Client: The target is a bacterial thioesterase domain-containing protein. Its sequence: MNEYIHKVKYYECDRMGITHHSNYIRIMEEARVDMLDRLGYGFEKMEAEGVVSPVMEVKCQYRKPTTFQDEIRVEIHLKAVSVFKFTYGYIGRKGDDIVFTGESTHCLTENGRPLKLRERYPKLFVTD
The starting binder, a 64-residue minibinder: ERKEIEAIPDGDGAYLIARVYDDEDGSVLEASFFLPSRELAEEMARWFRNAPFEELKEFVRDFQ
Every structure and binding outcome discussed here comes from computer prediction, not from measurement.

Client: Round one takes W47K and F59E together. In the baseline, W47 on the binder's first helix packs against target R113 and P114, while F59 on the second helix covers target F84 and P114. Predict the consequence for target engagement.

Consultant: Probably much weaker engagement. No dependable binding pose is predicted, so new contacts can't be read. A likely reason is that both substitutions put charge where greasy aromatic rings had been, with K47 also facing the positive R113. The baseline stays.

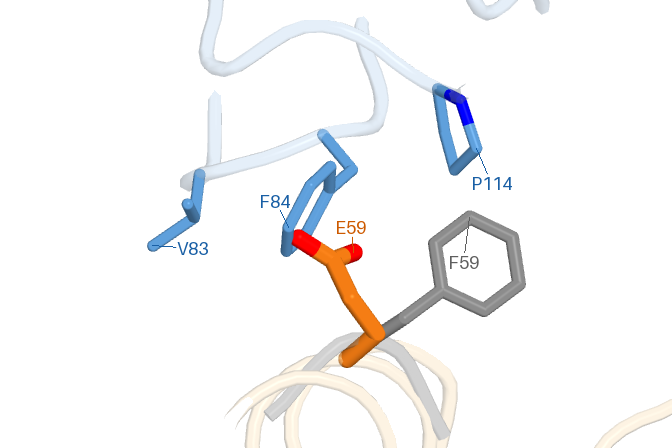
F59E laid onto the baseline's pose, near target V83, F84 and P114; old side chain gray, new one orange, target residues blue. Dashes in these pictures mark polar contacts in a single prediction; only those that persist from model to model count as bonds in the text.

Client: Round two is L40S with D62R. L40, on the first helix, packs on target P54 and T109. D62, near the end of the second, hydrogen-bonds to S82 and to the backbone of V83, F84 and K85. Should I expect a boost to binding?

Consultant: No, expect a steep decline in the prediction, again without a trustworthy pose. R62 swaps a negative charge for a positive one close to target K85, which plausibly hurts, and S40 gives up a greasy side chain. The pair can't be separated, and the baseline is unchanged.

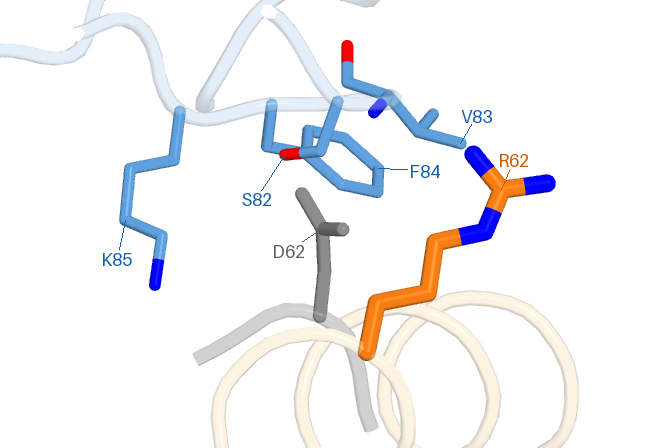
D62R laid onto the baseline's pose, near target S82, V83, F84 and K85.

Client: Round three is L35M and L40F. L35 sits in the loop before the first helix and packs on target P54; L40 touches P54 and T109. Assess whether the pair damages binding.

Consultant: It does; predicted binding suffers, though less drastically than in the earlier rounds. M35 still rests on P54, but F40 moves to V52, and M44 loses T109. Perhaps the bulkier ring fits this spot less well than leucine. We keep the baseline.

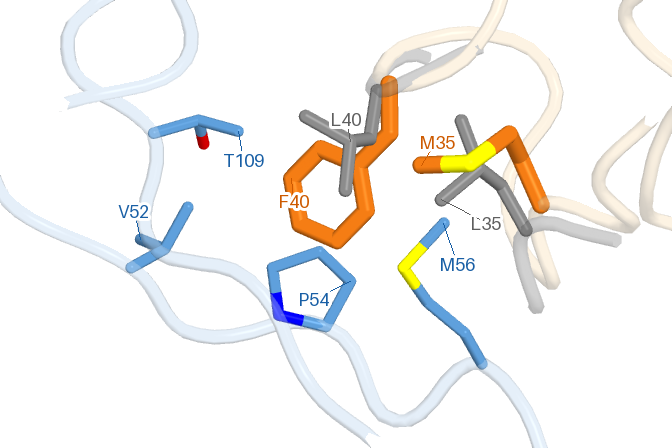
L40F and L35M near target V52, P54, M56 and T109.

Client: Round four returns to W47K, now with F59Q. The old residues are the same two aromatics, over R113 and P114 and over F84 and P114. I'd be obliged if you could tell me whether this improves affinity.

Consultant: No, predicted affinity drops sharply, and no pose holds up. Q59 is neutral, so a negative charge at 59 isn't needed for the failure; loss of greasy surface at both sites is a reasonable guess. The baseline stands.

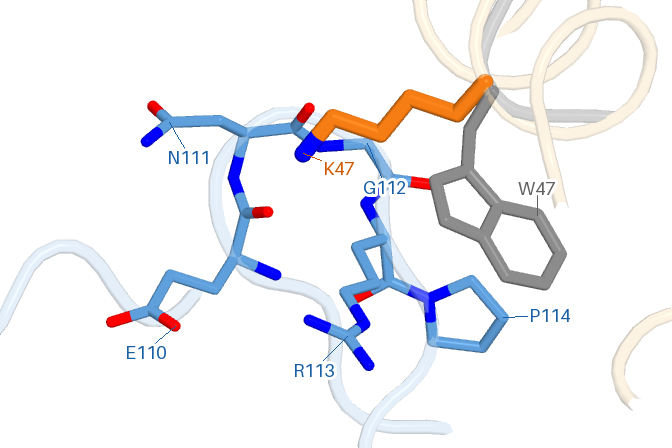
W47K laid onto the baseline's pose, near target E110, N111, G112, R113 and P114.

Client: Round five is E43H and D62L. E43, on the first helix, packs on target N111; D62 makes the hydrogen bonds to S82 and the 83–85 backbone. Would this variant bind better or worse than the baseline?

Consultant: Far worse, by prediction, and the complex can't be placed with any confidence. L62 can't form side-chain hydrogen bonds, the likeliest problem, although E43H may contribute. Nothing is carried forward.

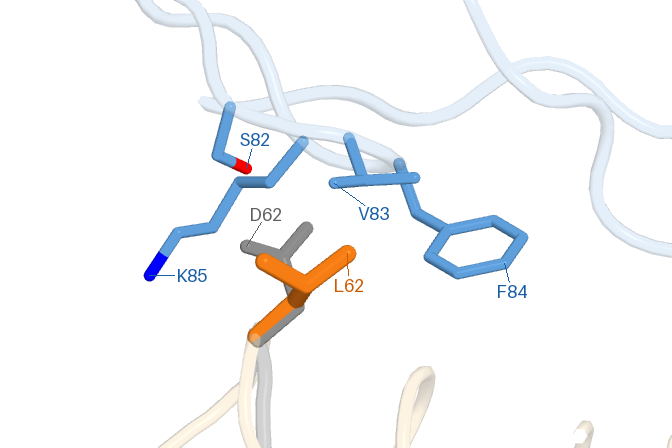
D62L laid onto the baseline's pose, near target S82, V83, F84 and K85.

Client: Round six changes neighbors in the loop: L35Y and P36V. L35 packs on target P54, and P36 only grazes P54 and V55. Predict the effect on engagement.

Consultant: Probably much weaker engagement, with no pose to rely on. Tyrosine is larger and more polar than leucine, which may not suit the space by P54, but P36V changes the loop too, so the blame is shared. The baseline remains.

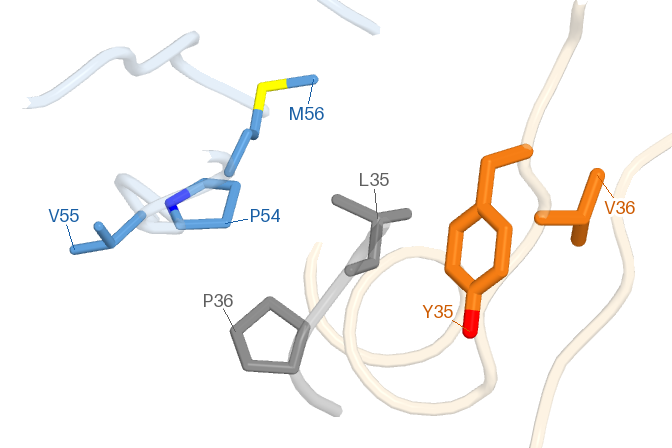
L35Y and P36V laid onto the baseline's pose, near target P54, V55 and M56.

Client: Round seven is F34H and F59A. F34, in the loop, lightly touches target M56; F59 packs on F84 and P114. Should I expect this to boost binding?

Consultant: No, expect no real change in predicted binding. H34 makes only light contact with V55 and M56. A59 keeps F84 but loses P114, while the binder's F63 picks up C107 and P114. That shift may compensate for the smaller side chain. With no gain, the baseline is kept.

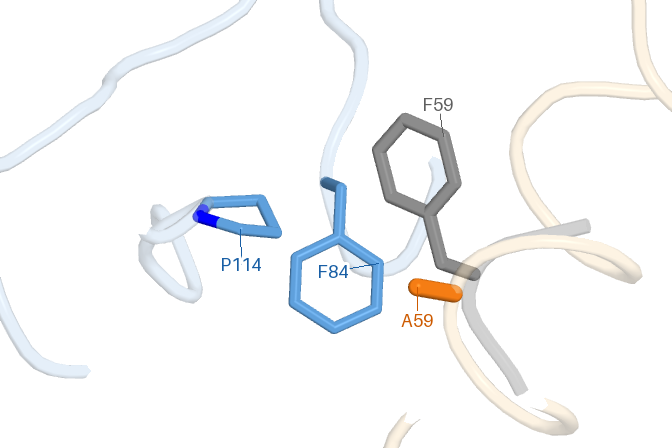
F59A near target F84 and P114.

Client: Round eight is F34L with F59L, at the same two positions: the loop residue brushing M56 and the helix residue on F84 and P114. Assess whether it damages binding.

Consultant: It does, plainly, in the prediction. L59 retains both F84 and P114, and F63 gains C107, but L34 has no lasting contact with the target, L40 loses P54 and T109, and M44 loses P114. Why those first-helix contacts slip isn't clear from the substitutions. The baseline holds.

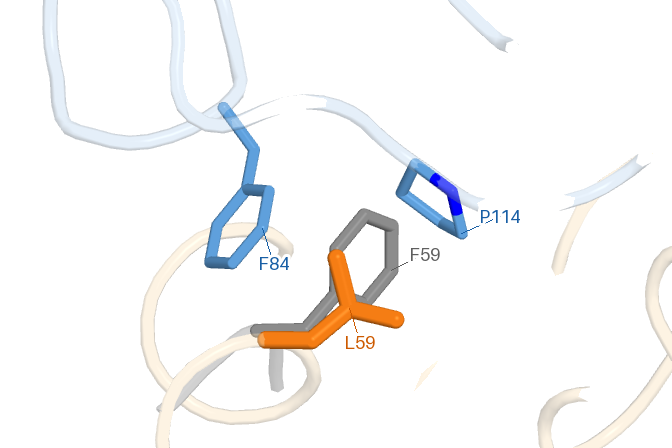
F59L near target F84 and P114.

Client: Round nine combines M44E and D62L. M44, on the first helix, packs on target T109, G112 and P114; D62 has its hydrogen bonds to S82 and the nearby backbone. I'd like to know whether this improves affinity.

Consultant: No, predicted affinity falls heavily, and the pose is lost. E44 brings charge to a greasy contact, and L62 again removes hydrogen-bonding ability. Either could be responsible. The baseline doesn't move.

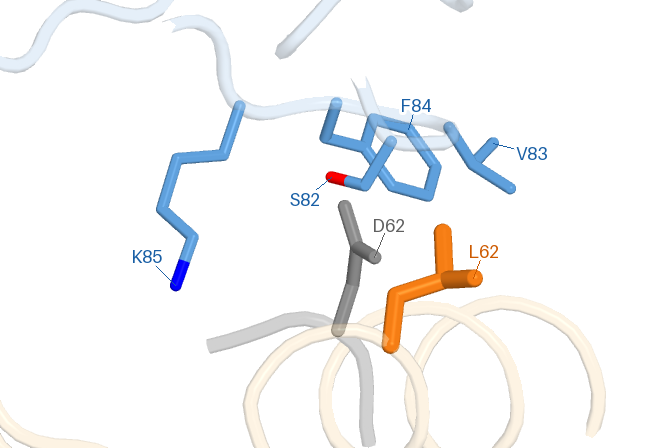
D62L laid onto the baseline's pose, near target S82, V83, F84 and K85.

Client: Round ten is E43L and M44L, adjacent on the first helix. E43 packs on target N111, and M44 on T109, G112 and P114. Would the variant bind better or worse than the baseline?

Consultant: Neither; the prediction is about level. L43 packs on G112 and L44 on P114, F63 gains C107, and D62 loses its packing on V83. M44L trades one greasy side chain for another, which may be why little changes. The baseline is retained.

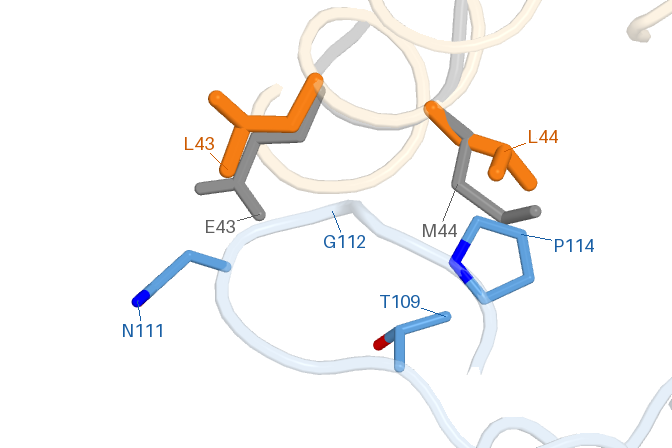
M44L and E43L near target T109, N111, G112 and P114.

Client: Round eleven is F59W and F63R, both on the second helix. F59 covers target F84 and P114; F63 packs on M56, F84 and K85. Predict the consequence for engagement.

Consultant: Probably far weaker engagement, with no convincing pose. R63 would bring positive charge near K85 and take a ring away from M56, a plausible cause, though F59W isn't cleared. The baseline is as before.

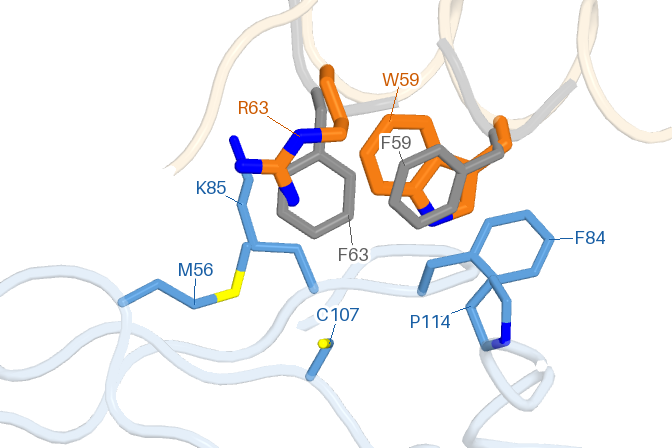
F63R and F59W laid onto the baseline's pose, near target M56, F84, K85, C107 and P114.

Client: Round twelve is P36S and F63M. P36 in the loop grazes target P54 and V55, and F63 packs on M56, F84 and K85. Should I expect a boost?

Consultant: Yes, a boost is predicted. S36 still only grazes V55. M63 keeps M56 and K85 but gives up F84, and L40 and M44 both lose T109. Contacts alone don't explain the gain, and the two substitutions can't be ranked. Both S36 and M63 join the baseline.

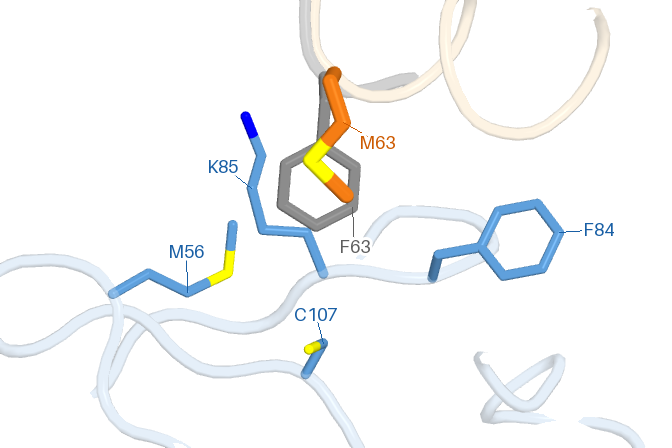
F63M near target M56, F84, K85 and C107.

Client: Round thirteen, on that new baseline, is E43M and D62F. E43 now lightly touches target N111 and G112; D62 hydrogen-bonds to S82 and to the backbone of V83 and F84, and packs on both. Assess whether binding is damaged.

Consultant: It is; predicted binding is worse. M43 packs on N111 and S36 gains V55, while E58 loses F84. F62 still packs on V83 and F84 but has no hydrogen bonds, which suggests that packing alone doesn't replace them. The baseline is untouched.

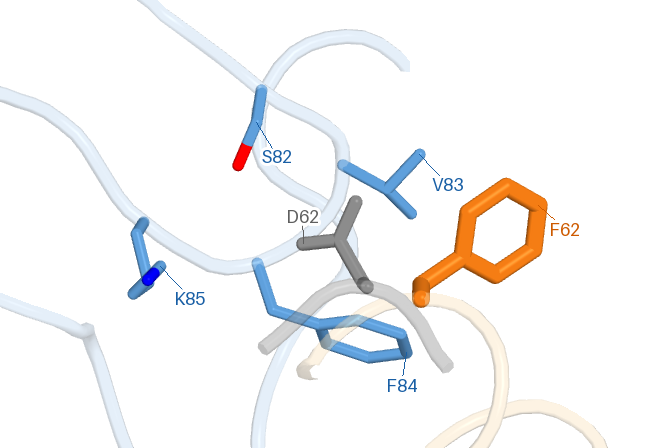
D62F near target S82, V83, F84 and K85.

Client: Round fourteen is E55R and F59Y on the second helix. E55 lightly touches target R113, and F59 packs on F84 and P114. Does this improve affinity?

Consultant: No, a large drop in affinity is predicted, with no settled pose. R55 would set positive charge against positive R113, a likely source of trouble, but F59Y was changed alongside it. Neither is adopted.

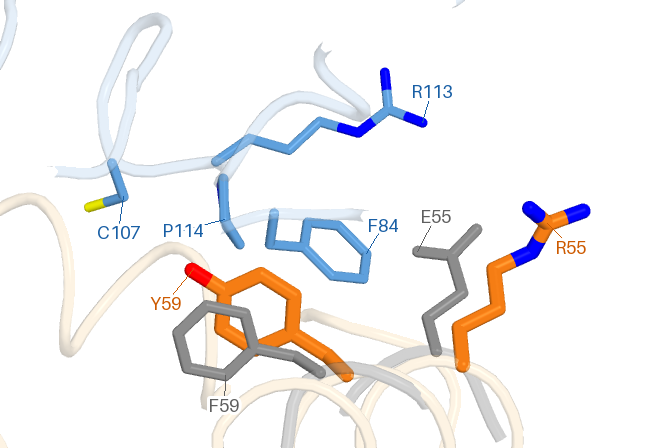
F59Y and E55R laid onto the baseline's pose, near target F84, C107, R113 and P114.

Client: Round fifteen is F33P and F48L. F33, in the loop, packs on target M56; F48, on the first helix, packs on P114. Would this bind better or worse than the baseline?

Consultant: Better, according to the prediction. P33 merely grazes M56, L48 still packs on P114, and S36 now packs on V55. L48 stays greasy, which fits its proline neighbor, but the contacts don't show which substitution helps. P33 and L48 are carried forward.

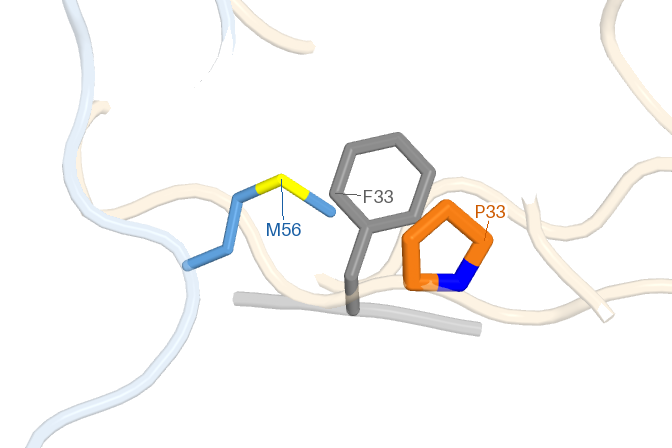
F33P near target M56.

Client: Round sixteen is E43A and W47Y, both on the first helix. E43 lightly touches target N111 and G112; W47 packs on G112, R113 and P114. Predict the effect.

Consultant: Probably no change in engagement. A43 grazes G112 alone. Y47 keeps all three of tryptophan's contacts and adds a hydrogen bond to R113. Remaining aromatic may be what preserves the site. The baseline stays put.

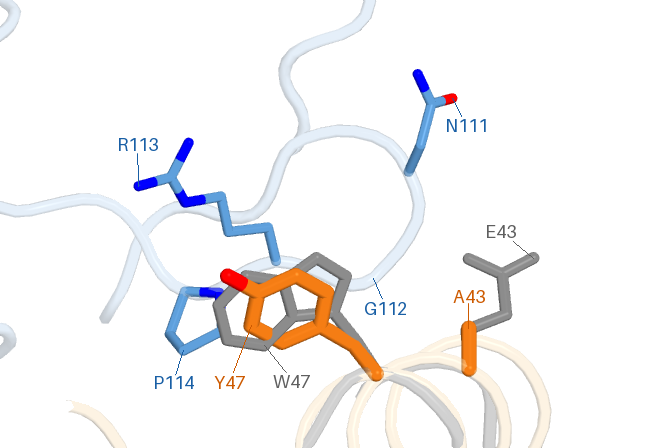
W47Y and E43A near target N111, G112, R113 and P114.

Client: Round seventeen is L40E and D62G. L40 packs on target V52 and P54; D62 holds S82 and the backbone of V83 and F84. Should I expect stronger binding?

Consultant: No, expect a severe decline in predicted binding. E40 still packs on V52 and P54 and gains a hydrogen bond to T109, but G62 only brushes S82, F84 and K85, and E55 loses its salt bridge with R113. Glycine has no side chain to make D62's bonds, probably a major part of the loss. The baseline survives.

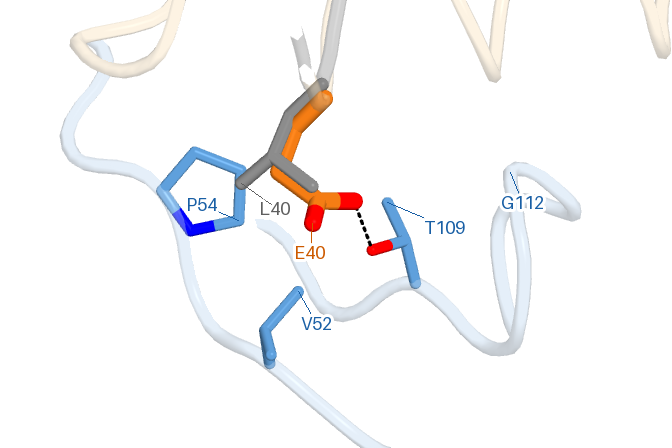
L40E near target V52, P54, T109 and G112.

Client: Which design finishes as the best, then?

Consultant: The round fifteen design: the start plus F33P, P36S, F48L and F63M. It is predicted to bind far better than the start. Its sequence: ERKEIEAIPDGDGAYLIARVYDDEDGSVLEASPFLSSRELAEEMARWLRNAPFEELKEFVRDMQ

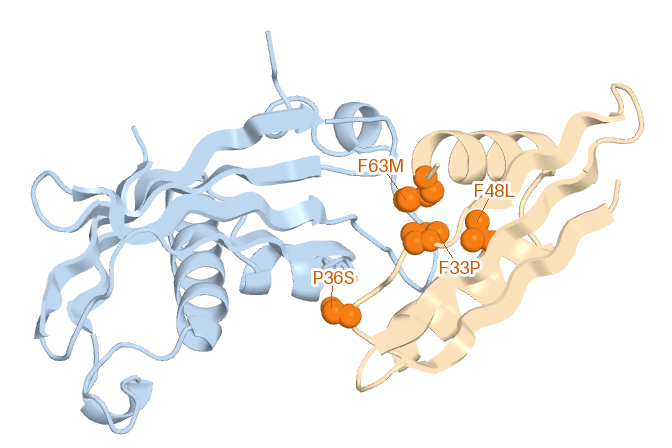
The whole final complex, target pale blue and binder pale orange, with side chains that differ from the start as orange spheres.

Client: What does this target want from a binder?

Consultant: The predictions favor an acidic residue at D62, hydrogen-bonding to S82 and the backbone of V83 and F84. Arginine, leucine, phenylalanine and glycine all lose there, though always with a partner substitution.

Around P54 and P114, they favor greasy side chains: L35 and L40 on the first, M44, W47 and L48 on the second. Every change tried at 35 or 40 comes in a losing pair. Position 44 accepts leucine, and 47 accepts tyrosine but fares badly with lysine.

F59 covers F84 and P114, yet alanine holds level there, so its full size isn't proven essential; the pairs with polar or charged replacements do poorly. At 63, methionine sits in a winning pair and arginine in a losing one.

Near R113 and K116, negative charge makes sense: E55 and E58 form salt bridges with them. E58 is never varied, and E55R is tried only alongside F59Y. Position 43 looks forgiving, since leucine and alanine both hold level in their pairs.

So avoid positive charge facing R113 or K85, avoid charge in the greasy patches, and don't give up D62's hydrogen bonds for extra packing.